# Editing a minibinder against a COG4315 lipoprotein

The target was a COG4315 family predicted lipoprotein from Actinomycetes.

Target sequence: MATSKLGKVIVDAKGMTVYYFTPDTAGSGKSACSGKCLTAWPAVVPSATVPTATGVSAKLGAITRDDGTKQATVDGRPVYTFAFDKAPGDVTGQGDKGVWWVISPDGAQIGG

Starting binder: SLSLLSREEYKRVLNERFWEYFDEFYDRYYERYRDYFSEDEFYRLMFRAFDAAYPRLRDVFLANPDDEEAFYRAFEAVAEAFDAYLRRLLQ

In silico complex, binder last:
């Protein structure tokens, strides 16, 4: 996790903010973001993503995407970074289209 | 009938329709401008333009979710405005 202007949030291995996408269904094993959606919102790679496991009480996991690649989950929900966040601490994807939201260390969606 | 969709079904259907049309119009419009912008630059510009217009597109969808033509026309109008913006930017 890392501290942001939105409080403590889950981040990836590089310290970049991680987001939920509300059209995804927790535990479904599927992601509703593909094609050009993934250009803006890259899927988080599971084995490289847990530098924040200390202080993170949310259940971490993974899904296999339709193309065979792996994507990390938090409490069964697929997670993403935002391509237009430029540096650790950026949360510029927060609230985008009303469906992209940062994640507290306990797995709670912040906002929405 | 989409008019009976739950809140989660609304989000999924709107998401699918938005990105289907975004992909279609991206391919069409990028060909016009690929000599002027890198793909990353063009994507960023188009993404921001459609972010700004998204409340209007969502309102069109919510007003009549079964009317795919109305949503497509609204999406097309945003794309045409974006095209006009890019032409002015390059003058």
């Amino acid at each position: 996790m890392a501290t942001s202007k939105l409080g403590k949030v889950i981040v990836d291995a590089k310290g970049m903010t991680v987001y939920y996408f509300t059209p995804d269904t927790a535990g479904s094993g599927k992601s509703a973001c593909s094609g050009k959606c993934l250009t803006a919102w890259p899927a988080v790679v599971p084995s490289a993503t847990v530098p924040t496991a200390t202080g993170v009480s949310a259940k971490l996991g993974a899904i296999t995407r339709d193309d065979g690649t792996k994507q990390a989950t938090v409490d069964g929900r697929p997670v993403y970074t935002f391509a237009f966040d430029k540096a650790p601490g950026d949360v510029t994807g927060q609230g985008d289209k009303g469906v992209w939201w940062v994640i507290s260390p306990d797995g709670a969606q912040i906002g929405g | 009938s989409l008019s009976l969709l739950s809140r989660e079904e609304y989000k999924r259907v709107l998401n699918e329709r938005f990105w289907e049309y975004f992909d279609e119009f991206y391919d069409r419009y990028y060909e016009r401008y690929r000599d002027y912008f890198s793909e990353d630059e063009f994507y960023r510009l188009m993404f921001r333009a459609f972010d700004a217009a998204y409340p209007r597109l969502r309102d069109v969808f919510l007003a009549n979710p079964d009317d795919e033509e109305a949503f497509y026309r609204a999406f097309e109008a945003v794309a045409e405005a974006f095209d006009a913006y890019l032409r002015r930017l390059l003058q």

All structures here were modeled, and every binding effect is a prediction rather than a measurement.

## The Lys36 patch and its neighbors

The first trial, Y26F in the binder's first helix, was predicted to bind more weakly than the starting design. Either ring packed against the target's Lys36, though the binder's Asn15 lost touch with the target's Pro23. The contacts showed no clear role for the missing hydroxyl.

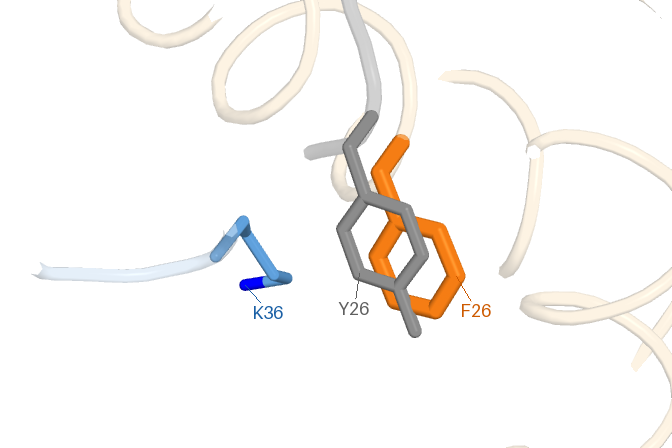
Y26F beside the target's Lys36, with the old side chain gray, the new one orange and target residues blue. Here and below, any dashes link polar atoms that lie close in one sampled model; only those that persist from model to model count as bonds in the text.

For N15M, also in the first helix, the computed verdict was detrimental. Asn15 had rested on the target's Phe21 and Pro23 and hydrogen-bonded to its Ala32 backbone. With methionine the binder sat differently, and this position met the target's Phe82, Phe84 and Thr92, so the loss may reflect the whole rearrangement.

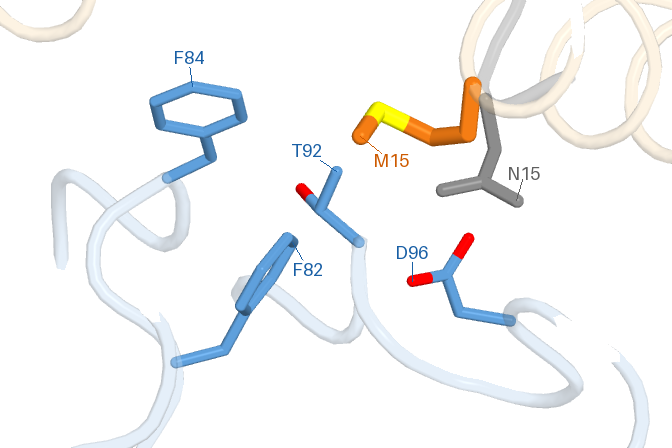
N15M with the target's Phe82, Phe84, Thr92 and Asp96, the old binder overlaid on the new pose.

F47Y, in the second helix, was expected to lose affinity. Tyrosine kept phenylalanine's packing against the target's Ala40, Phe82 and Phe84 and added hydrogen bonds to its Trp41, Asp96 and Lys97. Those bonds may not have repaid the cost of taking a hydroxyl out of water.

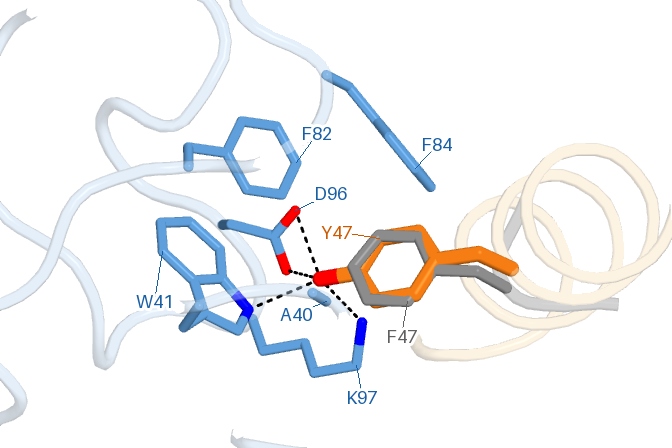
F47Y among the target's Ala40, Trp41, Phe82, Phe84, Asp96 and Lys97.

Y43F, on the same helix, came up as a predicted gain and joined the running best. The ring still lay against the target's Lys36, Thr39 and Ala40, but gave up Phe84 and a hydrogen bond to the Lys36 backbone. Elsewhere, the binder's Arg12 reached the target's Pro23 and Arg48 reached Phe84, while Asn15 left Pro23 and Asp27 lost its salt bridge to Lys36. A plain hydrophobic ring may have let the helices settle better.

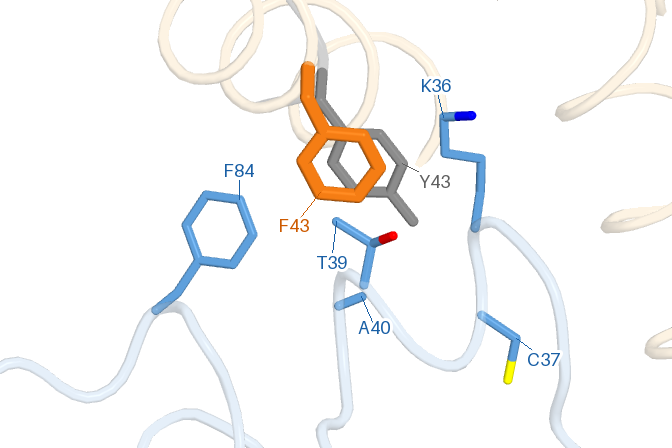
Y43F with the target's Lys36, Cys37, Thr39, Ala40 and Phe84.

Y26F, tried again with Phe43 in place, gave modeled binding on par with the running best and was not kept. Both rings again touched the target's Lys36. An edit's effect can evidently depend on the design around it.

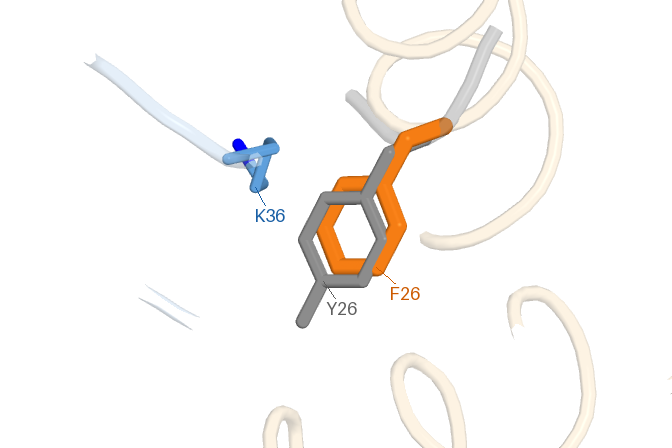
Y26F next to the target's Lys36.

The prediction for D23H, in the first helix, was strongly detrimental. Asp23 had nestled against the target's Lys36 and hydrogen-bonded to its backbone, whereas the histidine variant could not be placed reliably. A bulkier, mostly neutral ring may be a poor substitute for a small carboxylate beside a lysine.

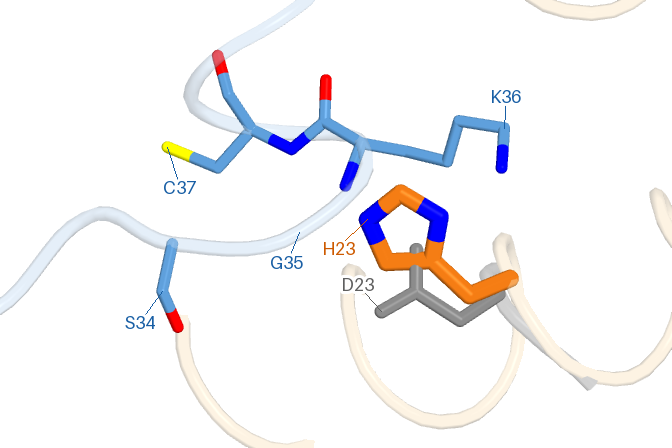
D23H overlaid on the earlier design's pose, near the target's Ser34, Gly35, Lys36 and Cys37.

## Around Phe84 and Pro23

R48K, in the second helix, was predicted to leave affinity about the same, so Arg48 stayed. Both side chains leaned on the target's Phe84, suggesting that either long, positively charged residue could supply this contact.

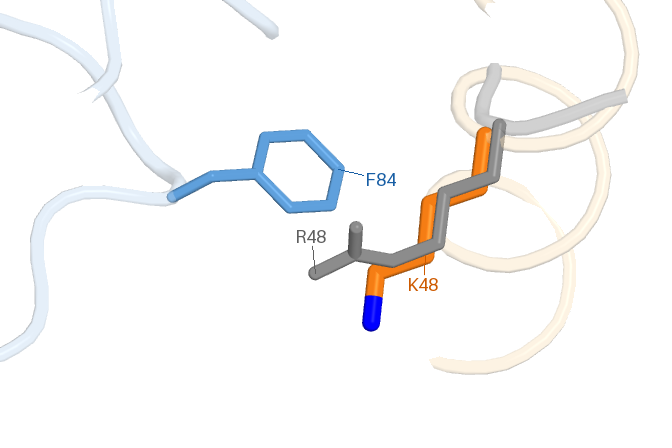
R48K beside the target's Phe84.

R12L, in the first helix, registered as a predicted loss. Leucine touched the target's Pro23 just as arginine had, so the contacts did not explain the drop.

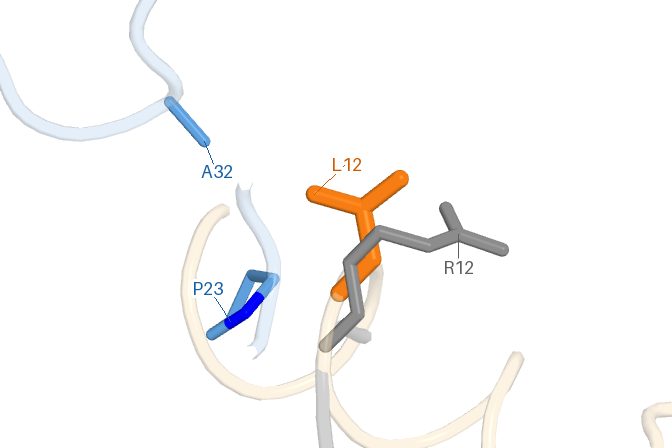
R12L near the target's Pro23 and Ala32.

With R12N, computed binding was stronger than that of the running best, and the edit was carried forward. Asparagine kept the contact with the target's Pro23 and added a hydrogen bond to its Thr22, which neither arginine nor leucine had made. The binder's Asn15 also gained the target's Val99, and Trp19 gained Ala40. A short polar group seemed to suit this loop.

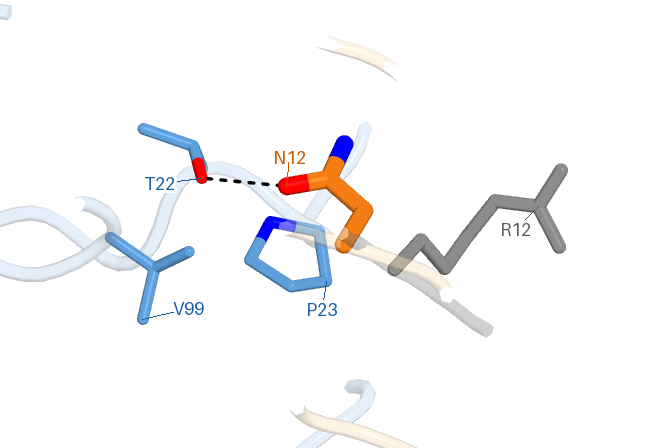
R12N with the target's Thr22, Pro23 and Val99.

## Lys36 and the aromatic patch

D23N was judged detrimental in the prediction. Asparagine preserved the packing and backbone hydrogen bond at the target's Lys36 and also touched its Gly35, while the binder's Glu39 formed a salt bridge to Lys36. Since both replacements for Asp23 removed its negative charge, that charge probably mattered.

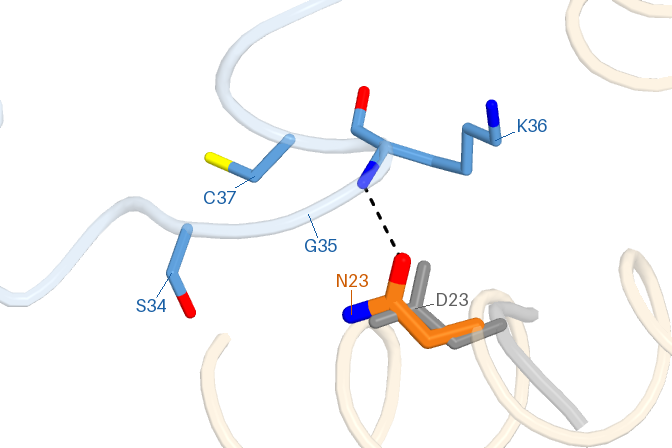
D23N alongside the target's Ser34, Gly35, Lys36 and Cys37.

F47W was expected to match the affinity of the running best and was not adopted. Tryptophan covered the same target residues as phenylalanine: Ala40, Phe82 and Phe84. The binder's Phe43 picked up Phe84 and Asn12 packed against the target's Thr22. The patch apparently had room for a larger ring without rewarding it.

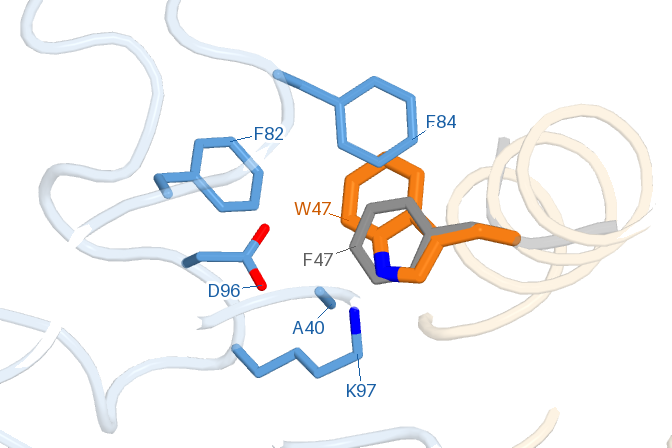
F47W with the target's Ala40, Phe82, Phe84, Asp96 and Lys97.

R44L, in the second helix, pointed to a large loss of predicted affinity. In the running best, Arg44 lay against the target's Phe84 and hydrogen-bonded to its Ala83 backbone. Leucine kept only the packing. The binder's Phe43 gained Phe84, but Arg48 lost it, and Trp19 left the target's Ala40. Arginine's polar tip may have anchored this side of the interface.

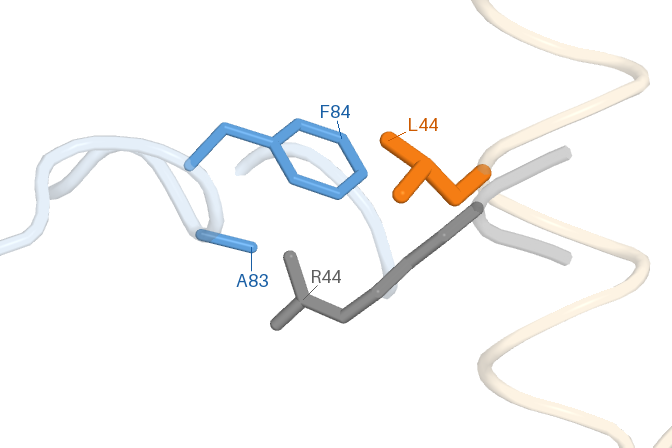
R44L next to the target's Ala83 and Phe84.

The F47D variant's modeled binding was weaker than that of the running best. Aspartate reached the target's Phe84 but not its Ala40 or Phe82, and the binder's Arg44 lost its hydrogen bond to the Ala83 backbone. A short, charged side chain was probably a poor cover for this hydrophobic surface.

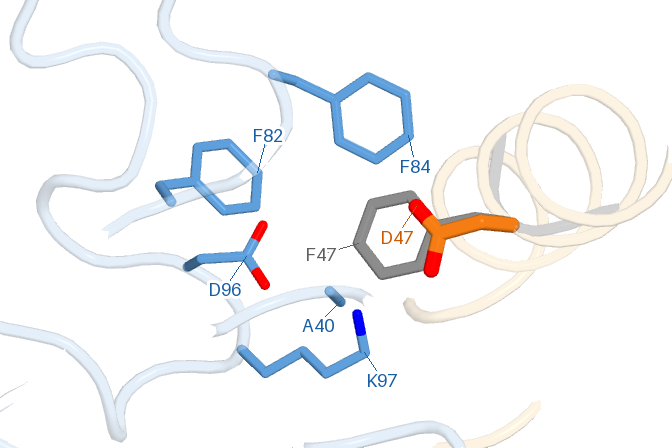
F47D amid the target's Ala40, Phe82, Phe84, Asp96 and Lys97.

## The Lys97 loop and nearby surfaces

For Y54W, further along the second helix, the computed effect was unfavorable. Tyrosine and tryptophan both rested on the target's Lys97, leaving no evident reason for the decline.

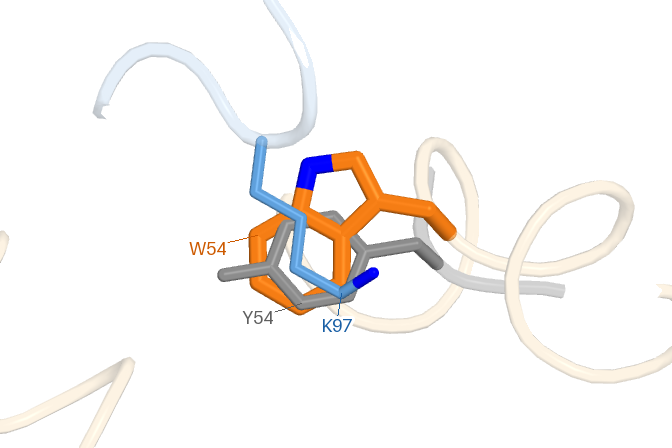
Y54W beside the target's Lys97.

N15Y was predicted to hold affinity level, and Asn15 was retained. Asparagine by then touched the target's Phe21 and Val99. Tyrosine added packing with the target's Lys97 and Trp100, plus hydrogen bonds to its Trp41 and Trp100. The binder's Asn12 packed against the target's Thr22, but Phe18 lost Lys97. The new contacts may have been offset by that loss or by the cost of burying a hydroxyl.

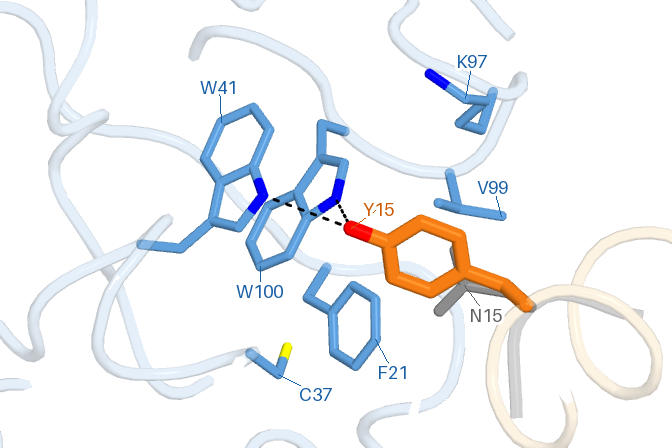
N15Y among the target's Phe21, Cys37, Trp41, Lys97, Val99 and Trp100.

F47V brought a steep predicted loss, and its complex could not be modeled with confidence. Valine was probably too short to span the target's Ala40, Phe82 and Phe84 as phenylalanine had, although size does not explain why aspartate was less damaging.

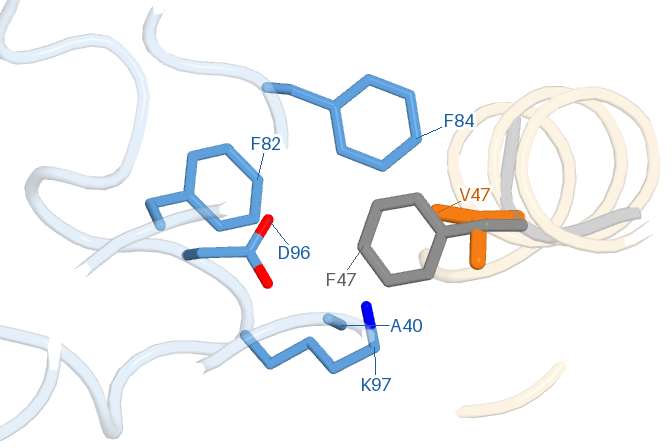
F47V overlaid on the earlier design's pose, with the target's Ala40, Phe82, Phe84, Asp96 and Lys97.

## The two lysines and Phe21

For F22A, in the first helix, binding was computed to be weaker than that of the running best. Phe22 had pressed against the target's Lys36, while alanine made no consistent contact. A lysine's long hydrocarbon stem offers a surface for rings to pack on, and a methyl group likely fell short of it.

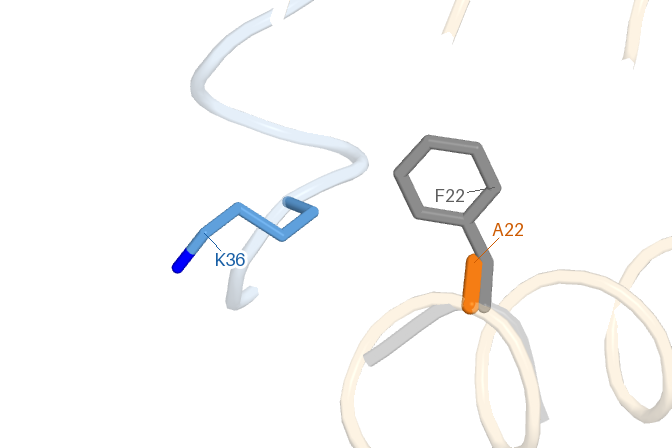
F22A near the target's Lys36.

The modeled verdict on D51W, in the second helix, was severely detrimental, with no dependable placement for the binder. Asp51 had formed a salt bridge with the target's Lys97, despite sitting near its like-charged Asp96. Tryptophan removed that bridge and may also have crowded the loop.

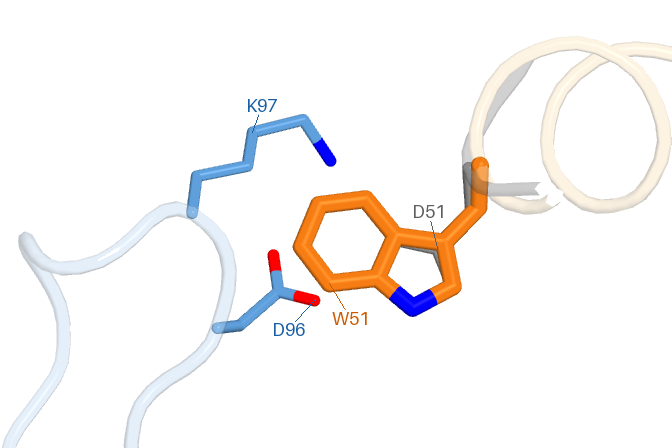
D51W overlaid on the earlier design's pose, beside the target's Asp96 and Lys97.

E16L, in the first helix, was predicted to gain affinity and entered the running best. Glu16 had made no lasting contact, but leucine settled against the target's Phe21 and Pro23. The binder's Asn12 also packed against the target's Thr22, while Asn15 left Phe21 and Phe18 left Lys97. Covering two nonpolar rings with a hydrophobic side chain plausibly outweighed those losses.

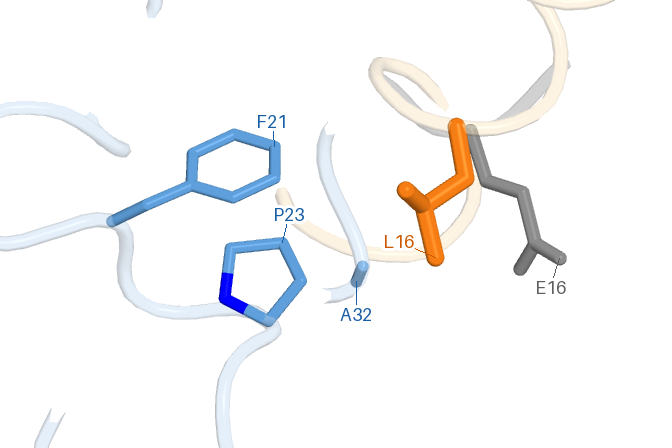
E16L with the target's Phe21, Pro23 and Ala32.

## What this target wants from a binder

The best design overall combined Y43F, R12N and E16L. It was predicted to bind far better than the starting design, with a confidently modeled interface.

Final binder: SLSLLSREEYKNVLNLRFWEYFDEFYDRYYERYRDYFSEDEFFRLMFRAFDAAYPRLRDVFLANPDDEEAFYRAFEAVAEAFDAYLRRLLQ

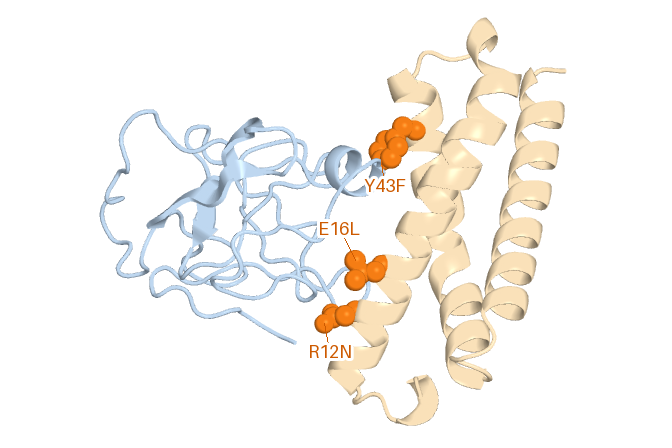
The whole final complex, with the target pale blue, the binder pale orange and the side chains that differ from the start as orange spheres.

The predictions favored surrounding the target's Lys36 with aromatic side chains, here the binder's Trp19, Phe22, Tyr26 and Phe43, together with a small acid at position 23. Over the target's Ala40, Phe82 and Phe84, they favored phenylalanine or tryptophan at binder position 47, flanked by Arg44 and either arginine or lysine at 48.

At the target's Lys97, the binder's Asp51 and Tyr54 fared better than tryptophan replacements. The target's loop from Phe21 to Pro23 was best served by a mixed pair from the binder, Asn12 for hydrogen bonding and Leu16 for hydrophobic packing.

The predictions argued against replacing the binder's charged Asp23, Arg44 or Asp51, shrinking its rings at 22 or 47, placing methionine at 15, or having a hydroxyl on the rings at 43 or 47. Extra hydrogen bonds alone did not guarantee better predicted binding.